The target is the sulfur carrier protein ThiS from Shewanella.

Target sequence: MLSISVNGQSHPIDDGQDLASLVKHHCERDSHIALVLNGEVVPRHRWEHIHLKHNDAVELFAAVAGG

Starting nanobody, numbered sequentially: DVQLVESGGGLVQPGGSLRLSCAASGFTLSSNVMGWFRQAPGKEREFIGAIRGSTGRAYYADSEQGRFTISRDNSKNTLYLQMNSLRPEDTAVYYCAKMILIGGPSSRGLDENYWGQGTLVTVSS

Co-folded model of the target and the binder:
Amino acid sequence: MLSISVNGQSHPIDDGQDLASLVKHHCERDSHIALVLNGEVVPRHRWEHIHLKHNDAVELFAAVAGG
Amino acid sequence: DVQLVESGGGLVQPGGSLRLSCAASGFTLSSNVMGWFRQAPGKEREFIGAIRGSTGRAYYADSEQGRFTISRDNSKNTLYLQMNSLRPEDTAVYYCAKMILIGGPSSRGLDENYWGQGTLVTVSS
């Protein structure tokens, strides 16, 4: 069982899980998402190409278009 | 009464610099993560960077290639975006936002986030 940190909280992950699946797991709505992996912003087009490793630190921020 | 007001936009020549301000009221910048976004005509709103108000640590999207700097002045409750080496591709309406931490202790969909009205930056000779 691998684990990572998401906004400072431990989250278990499957071996080979990518950033795109992680974001989808945590957010369903149209939102303007910023993803920071180990201190570096990762643009949306790279998410499906980057696989998570044990102890990766992820920060996820969103601004949701409300009205 | 939460409010975000962007200012400092305008017309600038390629290679020029511009500093945008985002004045916040109704909440304290130092307890929040603040972000800058932009929206070019016909495109979706694009993330530029964010700053953690408590520490001043900033995060930047790769597309800016180090040309932009985010800062804040907690005593004025104001967020800043310094833009250098501006290019025509930087033409957009720039927005500041109070951001929500996903996957943290906040309830999904129950926290409010706020956007400013935007300030237009046009880079053209």

All structures and outcomes here are computed predictions, and none has been checked by experiment.

The first variant makes three nanobody replacements: R57→K in CDR2, and L101→P and L110→F in CDR3. R57 grazes target G39, L101 rests on target F61, and L110 has no lasting contact. Predicted affinity is about the same, so the starting design remains the parent, the design each new variant is built on. P101 still meets target F61, which suggests that a smaller nonpolar side chain suffices, while K57 and F110 find no consistent partner.

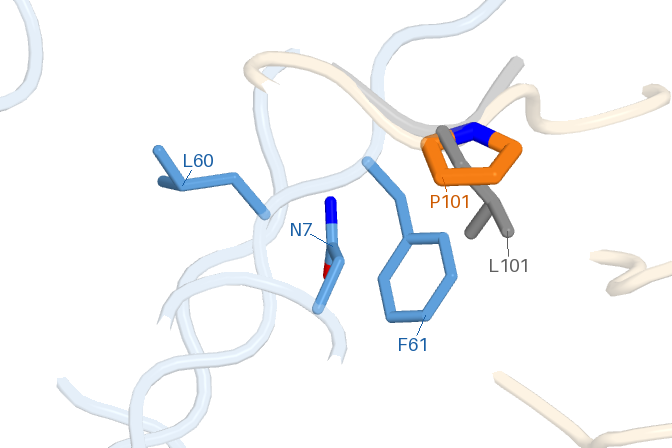
L101→P near target N7, L60 and F61, with the old side chain gray, the new one orange and target residues blue. Each close-up shows one of several predicted models, with close polar atoms joined by dashes; the description keeps to bonds found in a majority of the models.

Next come R52→M, I100→N and L101→G. R52 forms a salt bridge with target E59, the I100 backbone hydrogen-bonds to that of target A62, and L101 touches target F61. The modelled interface deteriorates. No reliable pose emerges, so the lost charge, the lost hydrophobic surface and a more flexible CDR3 are all possible causes.

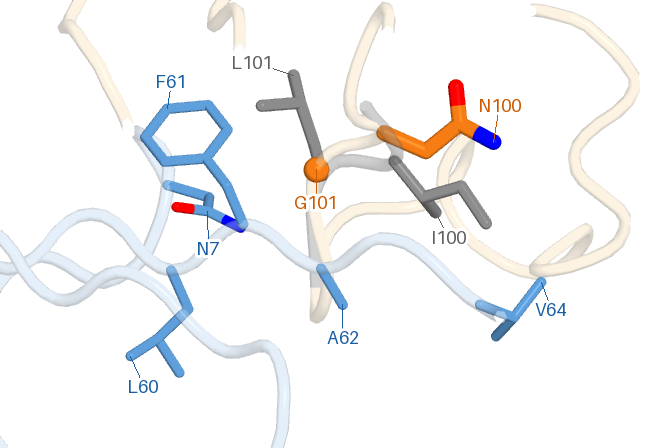
I100→N and L101→G beside target N7, L60, F61, A62 and V64.

Y59→V, M99→E and I102→W alter three well-connected residues. Binder Y59 lies against target V36, E59 and F61, hydrogen-bonding to E59, and M99 touches target F61 and A62. I102 sits among target H26, C27, L60 and A62, with backbone hydrogen bonds to target N7 and L60. This variant is predicted to bind worse. Its placement is uncertain, but removing a ring, burying a charge or crowding a pocket could each be responsible.

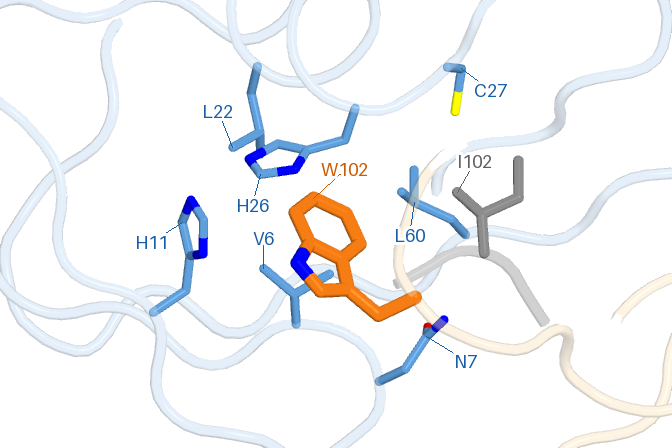
I102→W among target N7, L22, H26, C27 and L60.

P105→S replaces a CDR3 proline that only brushes target Q9. The prediction hardly moves, and the parent stays. Serine makes no persistent contact, and the loop apparently does not depend on proline's rigidity.

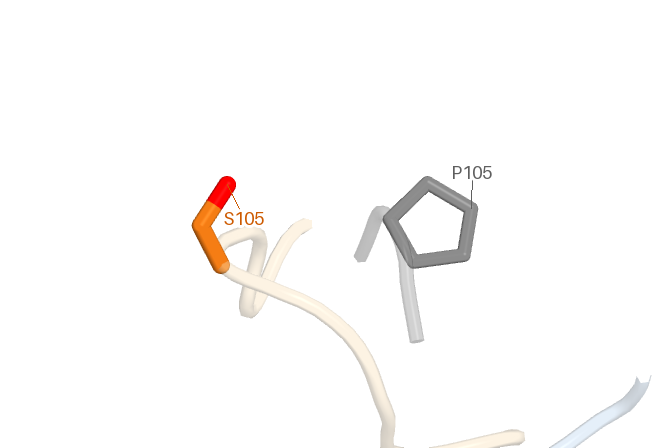
P105→S, with the old binder overlaid on the new pose and no target residue near enough to draw.

M99→D changes only the methionine lying on target F61 and A62. The result is a predicted loss. There is no dependable pose to inspect, but a short, charged side chain is probably a poor match for this nonpolar patch.

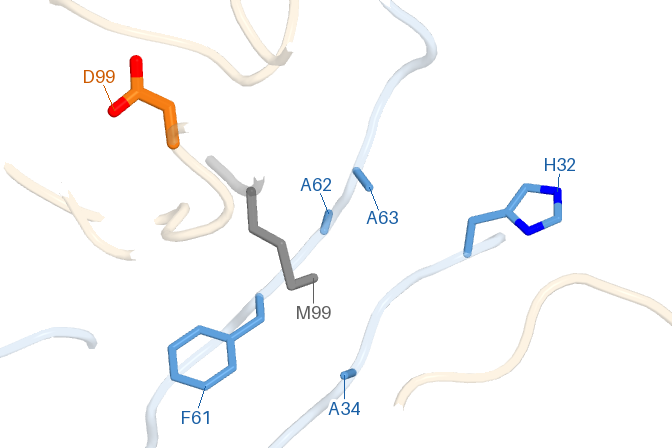
M99→D near target H32, A34, F61, A62 and A63.

R52→H replaces the arginine paired with target E59. Predicted affinity holds level, and the parent keeps arginine. Histidine hydrogen-bonds to the same glutamate, so a polar partner may serve as well as a full salt bridge.

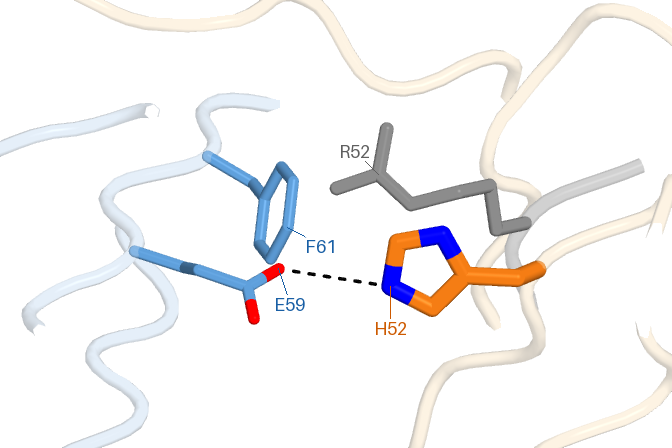
R52→H beside target E59 and F61.

R52→H then appears with R57→Y and I100→W, at residues that respectively pair with target E59, skim target G39 and bond to the backbone of target A62. The combination underperforms in silico and cannot be placed reliably. Since H52 alone is tolerated, suspicion falls on one or both of the bulky replacements at 57 and 100.

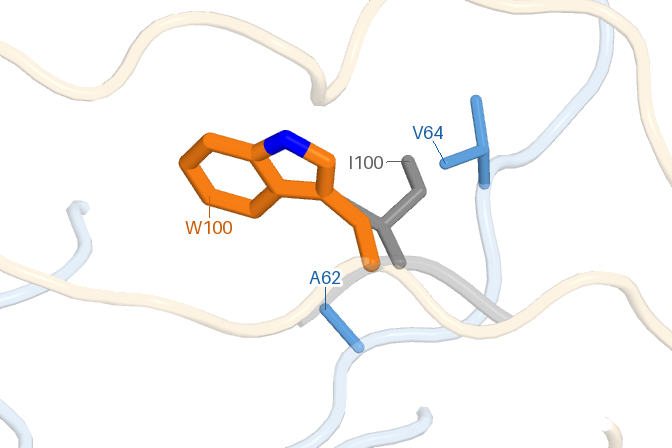
I100→W next to target A62 and V64.

N113→S shortens a CDR3 residue that touches target A63 and V64 and hydrogen-bonds to the V64 backbone. Predicted affinity increases, and this variant becomes the parent. Serine retains the hydrogen bond and the A63 contact. Binder I100 now also leans on target A62, and binder D62 is no longer close to the like-charged target E40. The smaller side chain may let the partners settle together more comfortably.

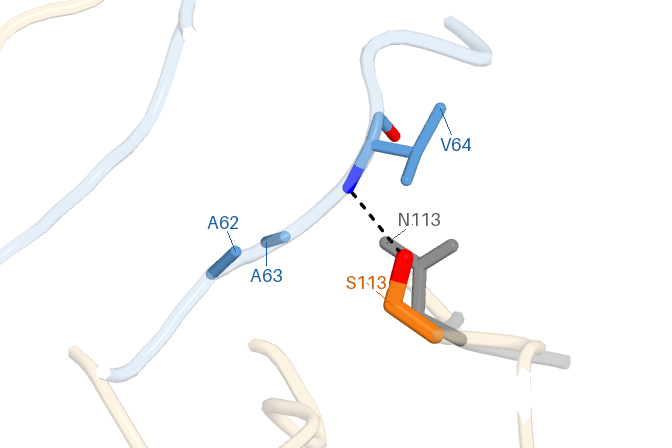
N113→S alongside target A62, A63 and V64.

Y59→W, A97→M and I102→L follow. Binder Y59 contacts target V36, E59 and F61, A97 just reaches target A63, and the I102 side chain meets target H26, C27 and A62. There is no clear predicted gain or loss, so none is kept. The pose shifts: M97 reaches target A63, A65 and G66, and L102 preserves the backbone bonds, but W59 lacks the hydrogen bond to target E59 and binder S113 loses its contacts. These changes may cancel out.

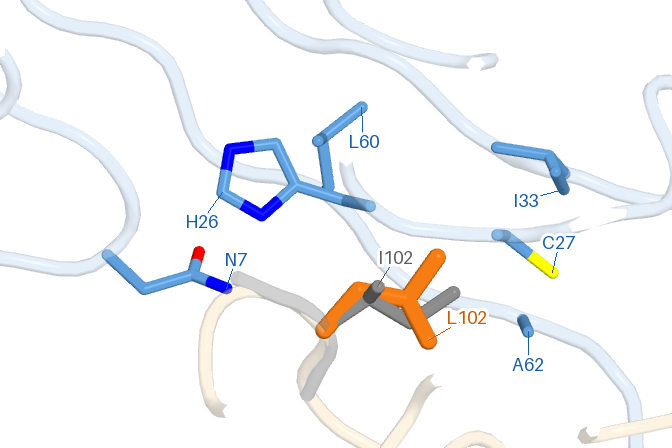
I102→L amid target N7, H26, C27, I33, L60 and A62.

S106→G removes a CDR3 side chain with no regular target partner. The modelled interface is essentially unchanged, and the parent stands. Glycine makes no lasting contact either, as expected of a position outside the binding surface.

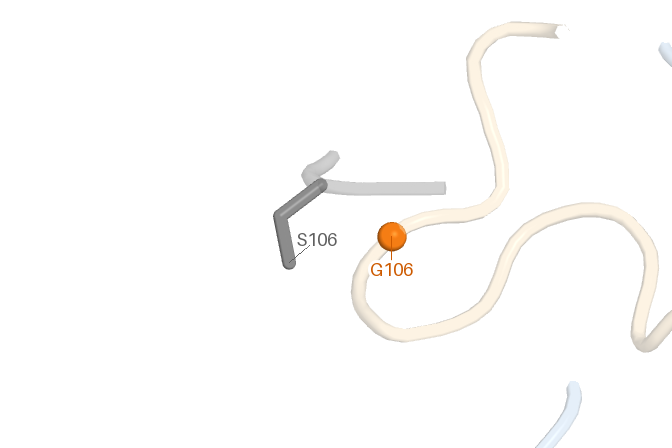
S106→G, with the old binder superimposed on the new pose and no target residue within drawing range.

Another variant combines Y59→A, I100→W and G103→R. Binder Y59 engages target V36, E59 and F61, I100 lies along target A62, and G103 lightly touches target V6, N7 and H26. Predicted affinity decreases sharply, leaving no trustworthy pose. Losing the tyrosine ring is a plausible cause, though W100 features in a second loss and arginine may not fit at 103.

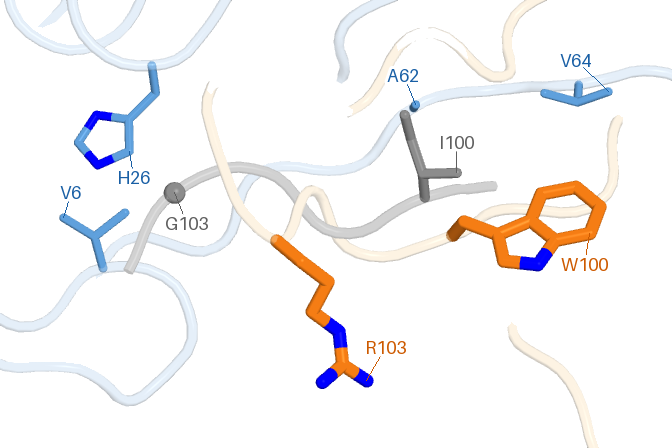
I100→W and G103→R with target V6, H26, A62 and V64.

L101→I and G103→T are paired with the reversion S113→N. L101 contacts target N7 and F61, G103 skims target V6, N7 and H26, and S113 holds target A63 and the V64 backbone. The variant ties with the parent in silico and is not carried forward. I101 keeps both contacts, T103 meets target Q9 and makes a backbone hydrogen bond with target H11, and N113 again rests against target V64. Because serine is favored at 113 when tested alone, the reversion may mask a benefit from the other two.

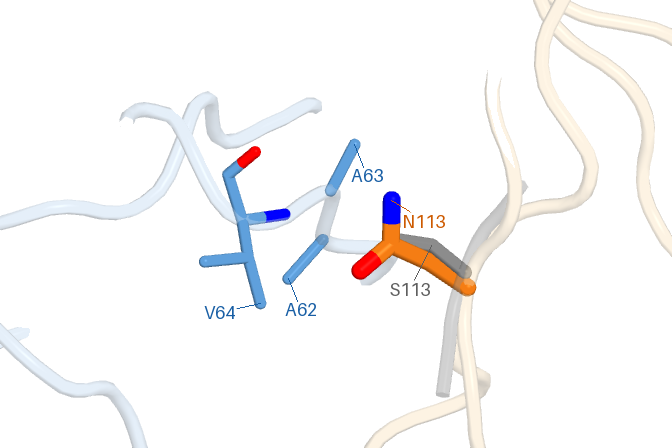
S113→N by target A62, A63 and V64.

M99→Y puts an aromatic ring where methionine meets target F61 and A62. The predicted loss is large. No convincing pose is available, but with aspartate also disfavored, the site seems to need methionine's slim, flexible, nonpolar shape.

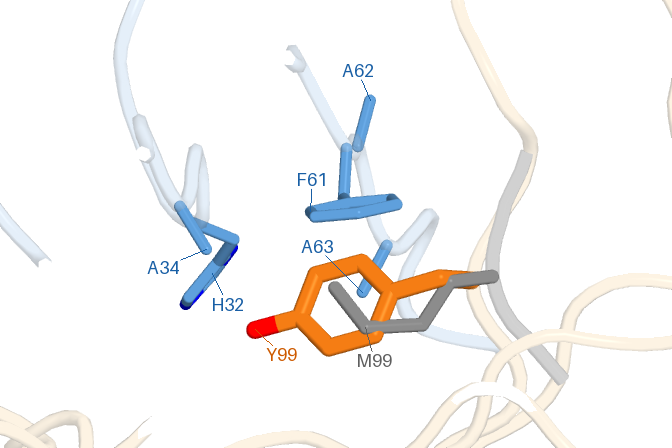
M99→Y with target H32, A34, F61, A62 and A63.

R57→N, I102→H and S113→M come together. R57 grazes target G39, I102 nestles against target H26, C27 and A62, and S113 bonds to the backbone of target V64. The modelled interface deteriorates markedly, and the new contacts cannot be read. Histidine may be too polar for the pocket, and a methionine side chain cannot donate serine's hydrogen bond, but neither effect is isolated.

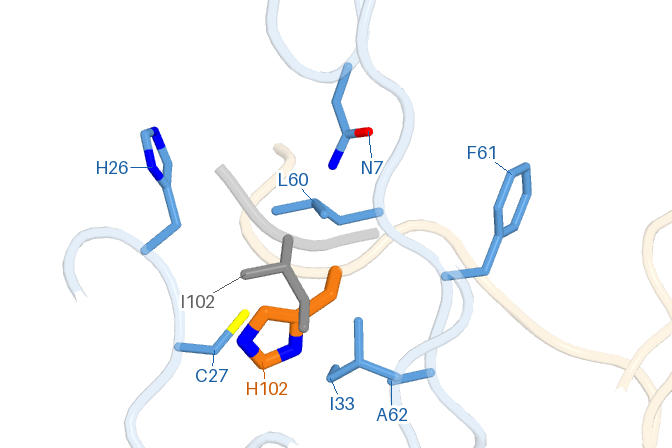
I102→H among target H26, C27, I33, L60 and A62.

R52→K, R57→Y and I102→M affect the salt bridge to target E59, the glancing contact with target G39 and the pocket by target H26, C27 and A62. This variant is predicted to bind much worse. Without a reliable pose, contacts cannot explain why. Keeping the charge at 52 and the hydrophobicity at 102 may not preserve their fit, and Y57 also occurs in an earlier loss.

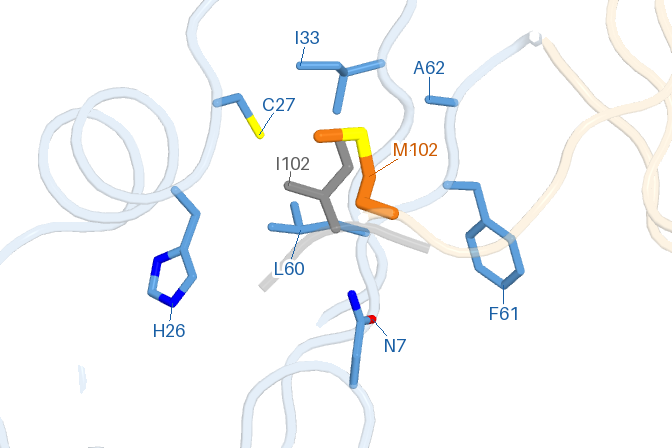
I102→M surrounded by target H26, C27, I33, L60 and A62.

L29→I in CDR1 accompanies L101→V and G103→T. L29 has no stable target contact, L101 touches target N7 and F61, and G103 brushes target V6, N7 and H26. The variant outperforms the parent in silico and takes its place. I29 stays off the interface, V101 keeps both contacts, and T103 rests on target Q9. Binder P105 now meets target H25 and H26, and binder R52 hydrogen-bonds to target N7. Both T103 variants extend the contact surface here, which makes threonine a plausible contributor, although it is never tested alone.

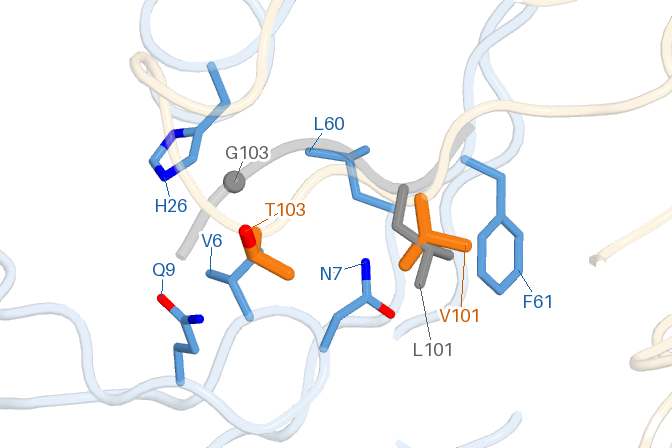
L101→V and G103→T near target V6, N7, Q9, H26, L60 and F61.

I100→L, L110→F and E112→Y are made on this new parent. I100 pairs with the backbone of target A62, while L110 and E112 have no sustained contact. The modelled interface improves, and all three are kept. L100 retains the backbone bond and joins F110 against target V64, which Y112 touches lightly. Binder framework residues L4 and E6 reach target G66 and G67 respectively, although the hydrogen bonds from S113 to target V64 and from R52 to target N7 disappear. A hydrophobic cluster around V64 may explain the gain. F110 finds no partner in the first variant, so its role probably depends on its neighbors.

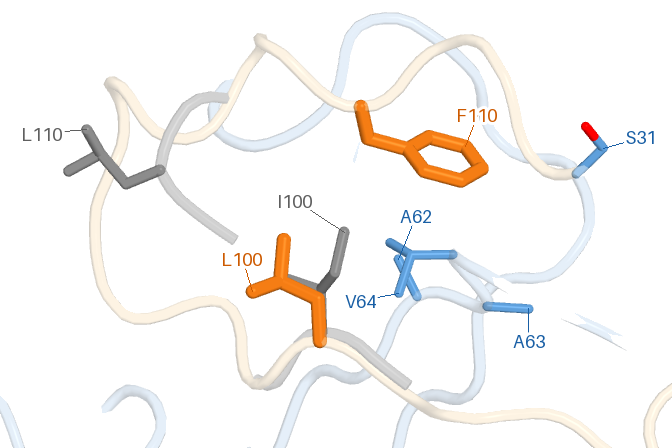
I100→L and L110→F around target S31, A62, A63 and V64.

The best design overall carries L29→I, I100→L, L101→V, G103→T, L110→F, E112→Y and N113→S. It is predicted to bind far better than the start, with moderate confidence in the modelled interface.

Final sequence: DVQLVESGGGLVQPGGSLRLSCAASGFTISSNVMGWFRQAPGKEREFIGAIRGSTGRAYYADSEQGRFTISRDNSKNTLYLQMNSLRPEDTAVYYCAKMLVITGPSSRGFDYSYWGQGTLVTVSS

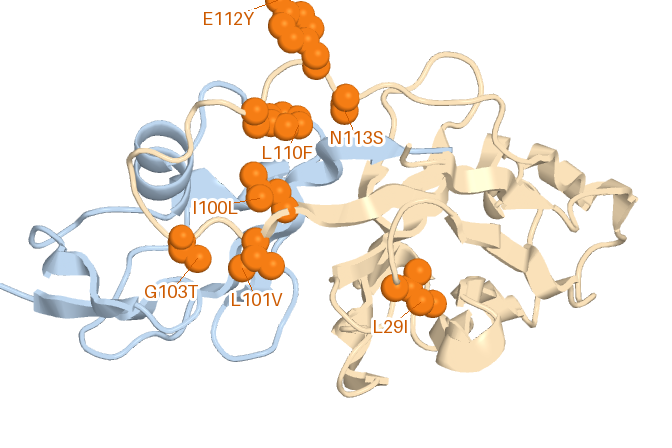
The whole final complex, with the target pale blue, the binder pale orange and side chains that differ from the start as orange spheres.

The predictions favor a binder that pairs backbone to backbone with the target's C-terminal stretch, L60 to G67, using binder positions 96, 98, 100, 102, 114 and 116. Along it, they prefer moderately sized nonpolar side chains: methionine at 99 and valine or leucine at 101 against target F61, and isoleucine or perhaps leucine at 102 beside target L60 and A62. Leucine at 100 with phenylalanine at 110 covers target V64, and threonine at 103 reaches target Q9, though these are supported only in combinations. Serine at 113 is the one replacement with a predicted gain on its own.

In CDR2, the predictions favor an aromatic residue at binder 59, over target V36 and F61, and arginine or histidine at 52, facing target E59. Aspartate and tyrosine at 99 are the clearest things to avoid. Small residues at 59, tyrosine at 57, tryptophan at 100, and tryptophan, histidine or methionine at 102 are also suspect, since they appear only in combinations predicted to bind worse.